Q: The target is the NusG-like N-terminal domain-containing protein from Hyphomicrobiales.

Target sequence: MWYAVRTAPGAQMPQREYVVESTSLGADGRPRGKGYRITPSLDPNISAIERALSNEGFTYYMPVERRLVRDRKKTDLWKPRRFALLLGYVFVKDVEDWVRLEETAGVASVVRNQGRPMTIPVAEIDMLRVMEAEAEAKLQKLIEQREAAARRLPRRKTSSMFPMGSLVEVTRGPAEERHGIVTGTDREGRLRLLIQSLEMSVPMDSVKLVA

Starting minibinder: MSKREIIKEAAKEVREILKKLIELGMKEAKEYAEEFKEIMKEHPDDLKKILEFFEDLLDDGIDFFAKTGDKEVKKLLVRLVKAFAILYEEYEKQ

The two are predicted to dock like this:
């Protein structure tokens, strides 16, 4: 039988904790030198309320969704992070010790109806699980879209036919008959050339290699 | 409605849902269809066993929906949740 619990502010936030370990140990096992490592000591995706309920031996369910957030160390990368789908609520099954539940860290109160813990129908719990699955499917689609877009962005590279540093002759356009050194390609796939200290972009079909 | 009639209606719903899940490519659905056929043959009035089957099917169906995002799968899961809720209410009366 399911019951609803209101969480304290911040209890649904991901919980993080770290330990510092020396990477240089002497014969007695004590730290030597300046080497150390900072490693996670807790699962960074579990909220404080989930951990507290698990530690107290409760069977719980917190509906979640994952969202893409920017990786703090690699600012051009995105990673999924876990968030509560239903803010301020967690569900607990088959409660035998109400005092212990109410005293659990991160529990603000048990939702009550006429002074008694309000039961939550199984169908409502199952519908929340369907909503979680929908959120996860949308995330997977978003990830696929971002990966497809990343594959379509031009990478900075030289043409295989006209490598950087190649001497070429312009065969068409305002720079016709001039020689230039290849310095790369632009986003449109045009060849960037250095001609007499001026940089310009020309279509690749407008140059030829100088033997 | 009688217990037997409630179970009969839910069984009809489950068989239809499983047929459509097979068509939508859920690999486990064929095995669930055979399991359900055995349950209804040998334990037709055992609400506990029928509800355990529903929980297992719902778990795998939810996983399938999370992987595919198929809106037709969502509609079938909603139907399954409703059928389960009806059986669960009948089980709690015992």
């Amino acid at each position: 039988m399911w019951y609803a619990v209101r969480t304290a502010p911040g209890a649904q936030m991901p919980q993080r904790e770290y330990v510092v370990e020396s990477t240089s140990l002497g014969a007695d096992g004590r730290p030597r030198g300046k080497g150390y490592r900072i490693t996670p000591s807790l699962d960074p995706n579990i909220s404080a309320i989930e951990r507290a309920l698990s530690n107290e031996g409760f069977t719980y369910y917190m509906p979640v969704e994952r969202r893409l957030v920017r990786d703090r160390k690699k600012t051009d990368l995105w990673k999924p992070r876990r968030f509560a789908l239903l803010l301020g609520y967690v569900f607990v099954k088959d409660v035998e010790d109400w005092v212990r539940l109410e005293e659990t860290a991160g529990v603000a109160s048990v939702v009550r109806n006429q002074g008694r813990p309000m039961t939550i129908p199984v169908a409502e719990i199952d519908m929340l699980r369907v909503m979680e699955a929908e959120a996860e499917a949308k995330l997977q689609k978003l990830i696929e879209q971002r990966e497809a877009a990343a594959r379509r962005l031009p990478r900075r590279k030289t043409s295989s036919m006209f490598p950087m540093g190649s001497l070429v002759e312009v065969t068409r356009g305002p720079a016709e008959e001039r020689h230039g050194i290849v310095t790369g390609t632009d986003r449109e796939g045009r060849l960037r050339l250095l001609i007499q200290s001026l940089e310009m972009s020309v279509p690749m079909d407008s140059v030829k290699l100088v033997a | 409605m009688s217990k037997r009639e409630i179970i009969k209606e839910a069984a009809k719903e489950v068989r239809e849902i499983l047929k459509k899940l097979i068509e939508l490519g859920m690999k486990e659905a064929k095995e669930y269809a055979e399991e359900f056929k055995e349950i209804m043959k040998e334990h037709p009035d055992d609400l506990k066993k029928i509800l355990e089957f529903f929980e297992d099917l719902l778990d795998d169906g939810i996983d399938f929906f999370a992987k595919t995002g198929d809106k037709e799968v969502k509609k079938l899961l909603v139907r399954l949740v409703k059928a389960f809720a009806i059986l669960y209410e009948e089980y709690e009366k015992q």

A: Every structure and binding outcome here is a computed prediction, not a measurement.

Q: What is your verdict on the binder replacements Leu58Phe/Ile62Met/Phe65Tyr: a help, a hindrance, or neither?

A: A large predicted hindrance, so the starting design remains the reference, our best so far. On its third helix, Leu58 rests against target Asp126, Ile62 against target Arg129 and Val130, and Phe65 against target Val130, Ala133 and Glu134. The new design cannot be placed reliably on the target, and no single replacement can be blamed.

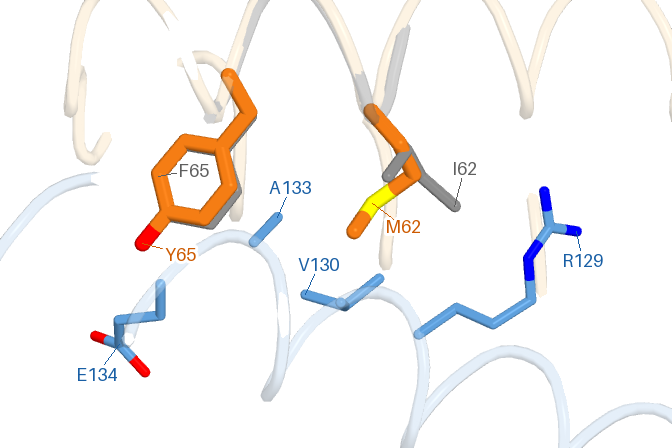
Phe65Tyr and Ile62Met are overlaid on the reference pose, with old side chains gray, new ones orange, and target Arg129, Val130, Ala133 and Glu134 blue. These views use one predicted model apiece and draw its polar contacts as dashes; the text follows the consensus of the predictions, so the two can differ.

Q: Could Gly69Leu give the binder a tighter hold?

A: No, a much looser hold is predicted. Binder Gly69 lies in a loop and just grazes target Ala137; with leucine, no dependable binding arrangement emerges. Glycine permits unusual backbone angles, which this loop may need.

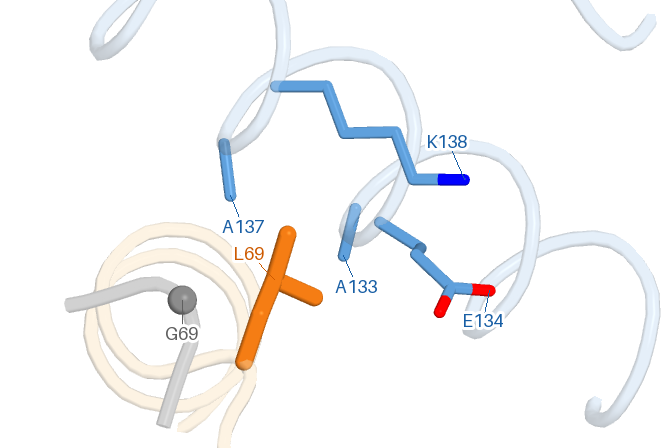
Gly69Leu is overlaid on the reference pose beside target Ala133, Glu134, Ala137 and Lys138.

Q: Choose one label for Phe65Met: beneficial, detrimental, or neutral.

A: Detrimental, as modelled. Methionine keeps the contacts with target Ala133 and Glu134 but loses Val130, and binder Lys74 also stops packing against that valine. A flexible chain probably covers this patch less well than a broad ring.

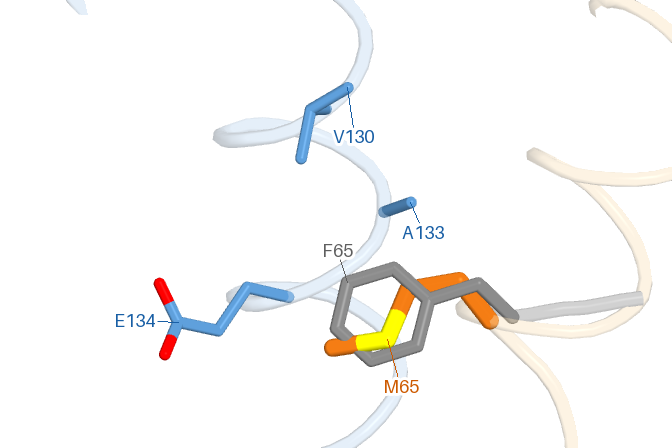
Phe65Met appears with target Val130, Ala133 and Glu134.

Q: Is Lys74Gln a help, a hindrance, or neither?

A: A major hindrance in the prediction. Lys74, on the binder's fourth helix, lies against target Val130 and Glu134 and forms a salt bridge with the latter. The glutamine design has no convincing placement, plausibly because its shorter, neutral side chain cannot supply that charge pairing.

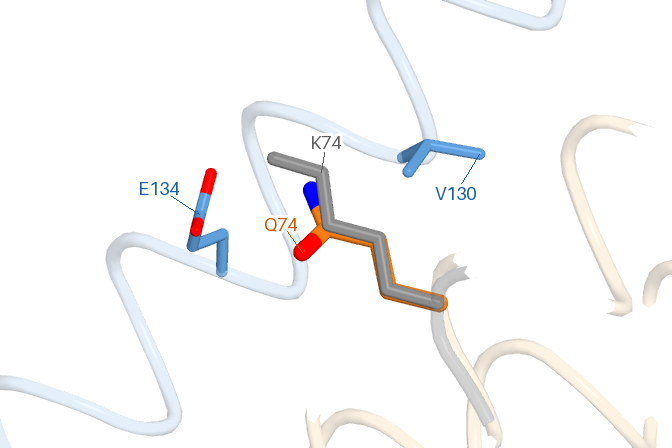
Lys74Gln is superimposed on the reference pose near target Val130 and Glu134.

Q: Could Phe84Ile tighten the hold on the target?

A: Yes, the predicted hold is tighter, and this becomes the reference. On the binder's fourth helix, Phe84 packs against target Val122, whereas isoleucine only brushes target Asp126. Binder Glu55 also comes close to the like-charged Asp126, and binder Lys74 loses its packing with target Val130. These contacts do not explain the gain.

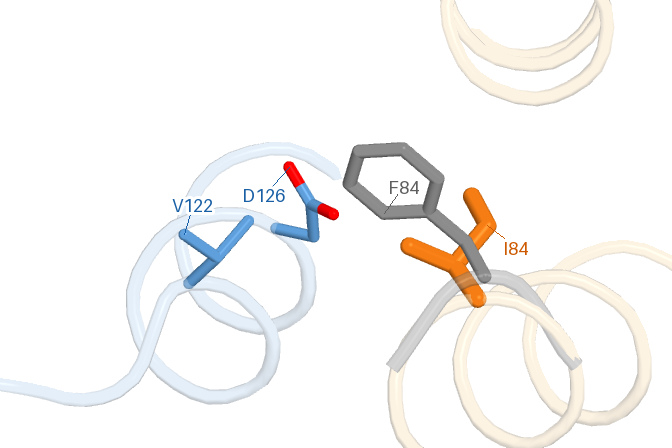
Phe84Ile is shown with target Val122 and Asp126.

Q: Which label fits Asp56Glu/Asp59Glu/Phe65Tyr: beneficial, detrimental, or neutral?

A: Detrimental, by prediction. Along the binder's third helix, position 56 has no lasting target contact either way, and 59 keeps its salt bridge with target Arg129. Tyr65 still meets target Ala133 and Glu134 and adds a hydrogen bond to Glu134, but loses Val130. That loss echoes Phe65Met and may matter, though the replacements are not separated here.

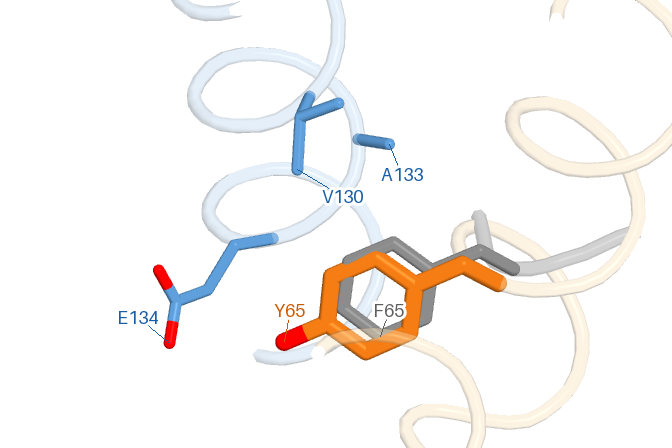
Phe65Tyr is drawn beside target Val130, Ala133 and Glu134.

Q: Your verdict on Ala85Gly: a help, a hindrance, or neither?

A: A predicted help, and it joins Phe84Ile in the reference. At this site on the binder's fourth helix, both alanine and glycine only skim target Ala123, so the contacts leave the improvement unexplained.

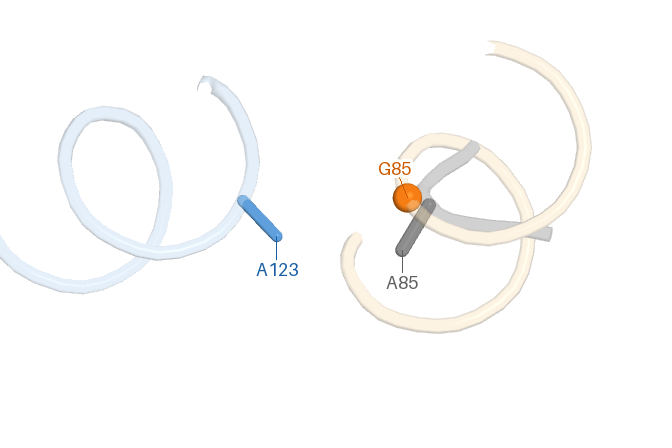
Ala85Gly appears next to target Ala123.

Q: Could Lys19Arg/Ile62Leu/Ala66Val give a tighter hold?

A: Yes, the computed hold is tighter, and all three enter the reference. On the binder's third helix, Leu62 keeps isoleucine's contacts with target Arg129 and Val130 and adds Ala133. Val66, like the alanine before it, sits against target Ala133 and Glu136. Position 19, on the binder's first helix, makes no persistent target contact in either form. A snugger nonpolar fit around Ala133 is plausible, but no replacement can take sole credit.

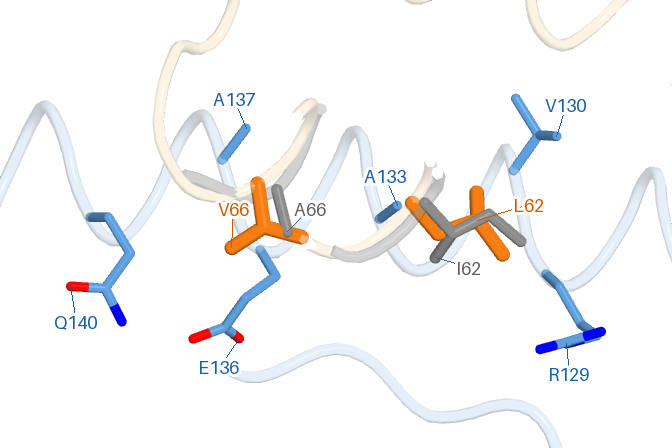
Ile62Leu and Ala66Val are shown with target Arg129, Val130, Ala133, Glu136, Ala137 and Gln140.

Q: Choose a label for Leu62Ala/Val78Thr/Glu92Arg: beneficial, detrimental, or neutral.

A: Strongly detrimental, as predicted, with no trustworthy placement. In the reference, binder Leu62 covers target Arg129, Val130 and Ala133, while on the fourth helix Val78 meets target Met127 and Glu92 grazes target Met1. Shrinking one nonpolar side chain and making another polar may erode the packing, though the charge reversal could also contribute.

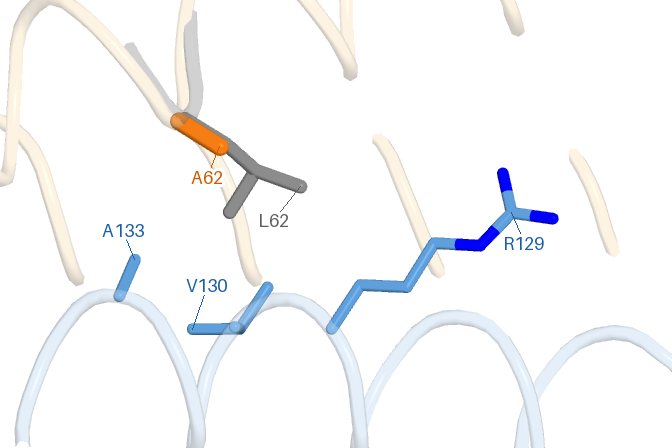
Leu62Ala is drawn with target Arg129, Val130 and Ala133.

Q: Is Glu55Phe/Leu58Phe/Leu62Ala a help, a hindrance, or neither?

A: A severe predicted hindrance, leaving the binding geometry uncertain. Glu55, on the binder's third helix, sits near target Asp126 but also forms a salt bridge with target Arg129. This design removes that charge, adds bulk where Leu58 meets Asp126, and trims away Leu62's packing surface. Any of these could be costly.

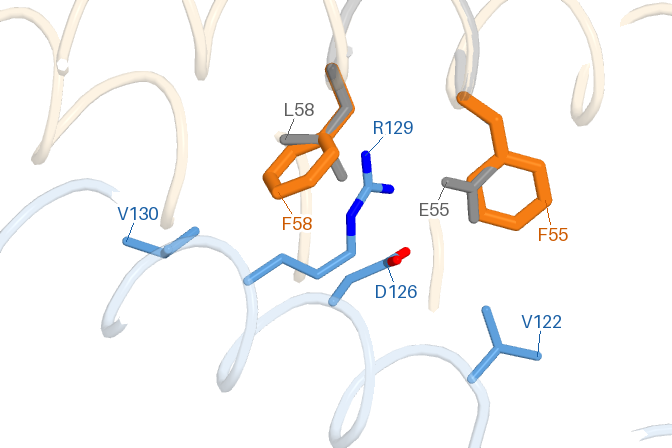
Glu55Phe and Leu58Phe are overlaid on the reference pose with target Val122, Asp126, Arg129 and Val130.

Q: Could Glu55Val/Asp59Asn/Val81Ile strengthen the binder's hold?

A: No, a looser hold is expected. Binder Val55 has no stable target contact and Asn59 offers only a hydrogen bond, so both salt bridges to target Arg129 disappear. On the fourth helix, Ile81 retains valine's packing against target Ala123, Asp126 and Met127; elsewhere, binder Leu62 loses target Ala133. The missing charge pairs are a likely cause, though not an isolated one.

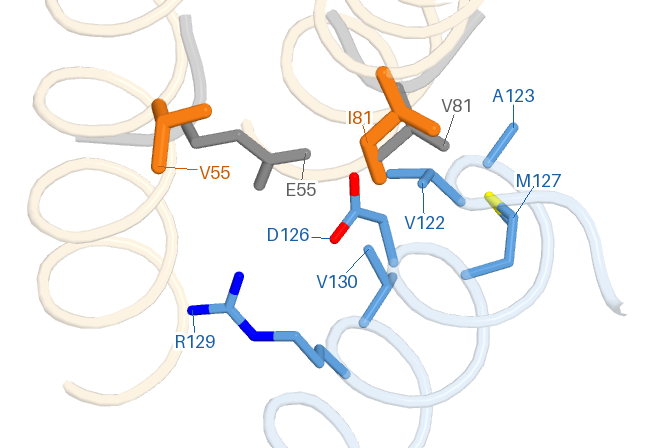
Val81Ile and Glu55Val appear with target Val122, Ala123, Asp126, Met127, Arg129 and Val130.

Q: How would you label Glu55Asn/Gly69Lys/Lys74Met: beneficial, detrimental, or neutral?

A: Detrimental in the model. Binder Lys69 reaches target Ala137, Gln140 and Lys141 and forms a salt bridge with Glu144, while binder Phe65 also gains Ala137. However, binder Asn55 merely brushes target Asp126, and Met74 only skims target Val130 and Glu134. Losing the salt bridges to target Arg129 and Glu134, or the loop's glycine, may outweigh the added contacts.

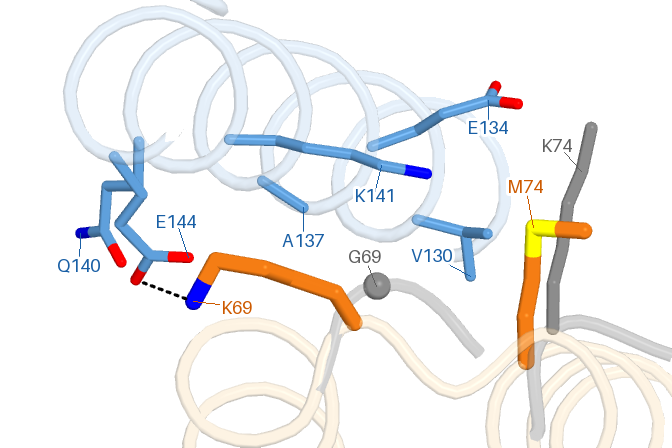
Gly69Lys and Lys74Met are shown with target Val130, Glu134, Ala137, Gln140, Lys141 and Glu144.

Q: What is the verdict on Leu62Tyr: a help, a hindrance, or neither?

A: A large hindrance is predicted. Leucine nestles against target Arg129, Val130 and Ala133, whereas the tyrosine design finds no reliable fit. Its long, rigid ring is probably too bulky for a site that accommodates leucine or isoleucine.

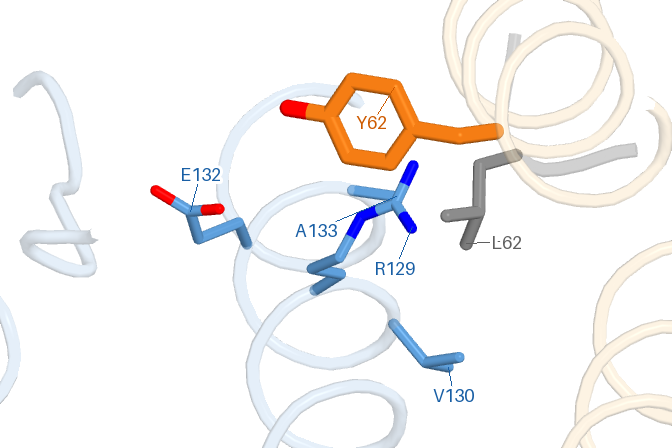
Leu62Tyr is drawn beside target Arg129, Val130, Glu132 and Ala133.

Q: Could Leu58Trp make the hold tighter?

A: No, the modelled hold is far looser. Leucine rests against target Asp126, but with tryptophan the binder's placement is unresolved. Crowding is a reasonable inference, consistent with both designs containing Leu58Phe.

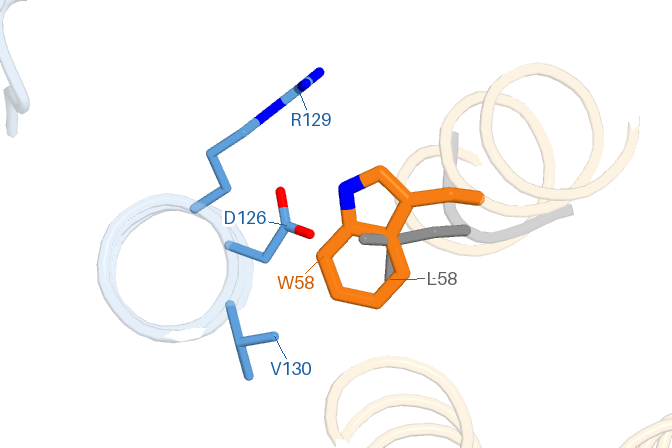
Leu58Trp appears with target Asp126, Arg129 and Val130.

Q: Pick one label for Lys74Leu: beneficial, detrimental, or neutral.

A: Highly detrimental, by prediction. The reference's lysine packs against target Val130 and Glu134, while leucine scarcely reaches either and cannot form the salt bridge. The binder shifts, and its Val78 loses target Met127. Together with the glutamine and methionine designs, this suggests that position 74 needs both reach and positive charge.

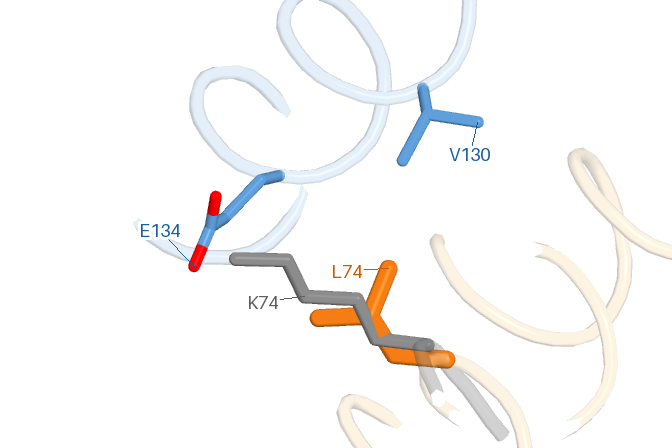
Lys74Leu is shown beside target Val130 and Glu134.

Q: Would Leu77Arg be a help, a hindrance, or neither?

A: A major predicted hindrance. Leu77, on the binder's fourth helix, makes only glancing contact with target Val130, yet arginine leaves no credible bound arrangement. A long, charged side chain may be hard to accommodate beside this nonpolar patch.

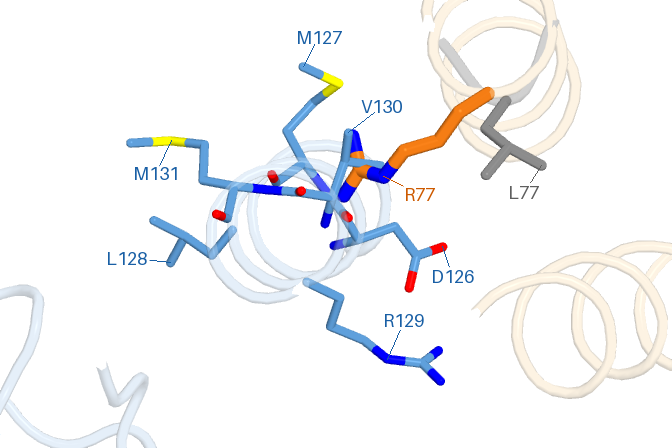
Leu77Arg is superimposed on the reference pose with target residues Asp126 through Met131.

Q: Which design is best overall?

A: The one carrying Lys19Arg/Ile62Leu/Ala66Val/Phe84Ile/Ala85Gly. It is predicted to be far better than the start, with a confidently modelled interface.

Final sequence: MSKREIIKEAAKEVREILRKLIELGMKEAKEYAEEFKEIMKEHPDDLKKILEFFEDLLDDGLDFFVKTGDKEVKKLLVRLVKAIGILYEEYEKQ

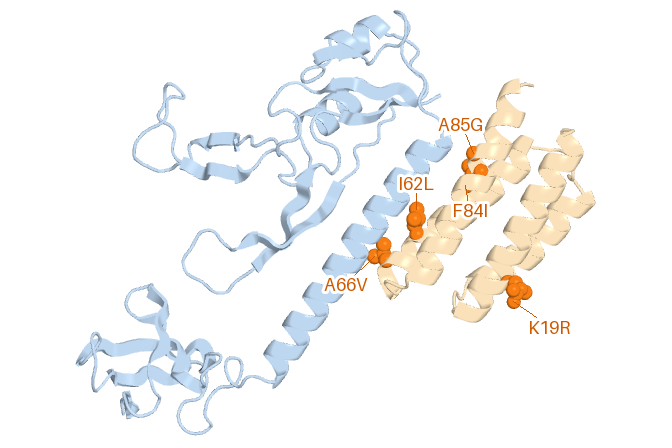
The whole final complex shows the target in pale blue and the binder in pale orange, with side chains that differ from the start as orange spheres.

Q: What does this target want from a binder?

A: The predictions favor two binder helices lying along the target's helical surface from Val122 to Gln140. Nonpolar side chains carry the middle: binder Leu62, Phe65 and Val66 surround target Ala133, with Leu62 also covering Val130. Binder Val78 and Val81 meet target Met127, binder Leu58 meets target Asp126, and binder Tyr88 meets target Val122. Isoleucine at 84 and glycine at 85 are also favored, for reasons the contacts do not reveal.

Around that packing, the predictions favor complementary charges: binder Lys74 for target Glu134, and acidic side chains at binder 55 and 59 for target Arg129, though the evidence for those two comes only from combined replacements. In the binder, they disfavor neutralizing these charges, large rings at 58 or 62, methionine at 65, arginine at 77 and leucine in place of the loop's Gly69. Alanine at 62 and tyrosine at 65 also look unpromising, but appear only alongside other replacements.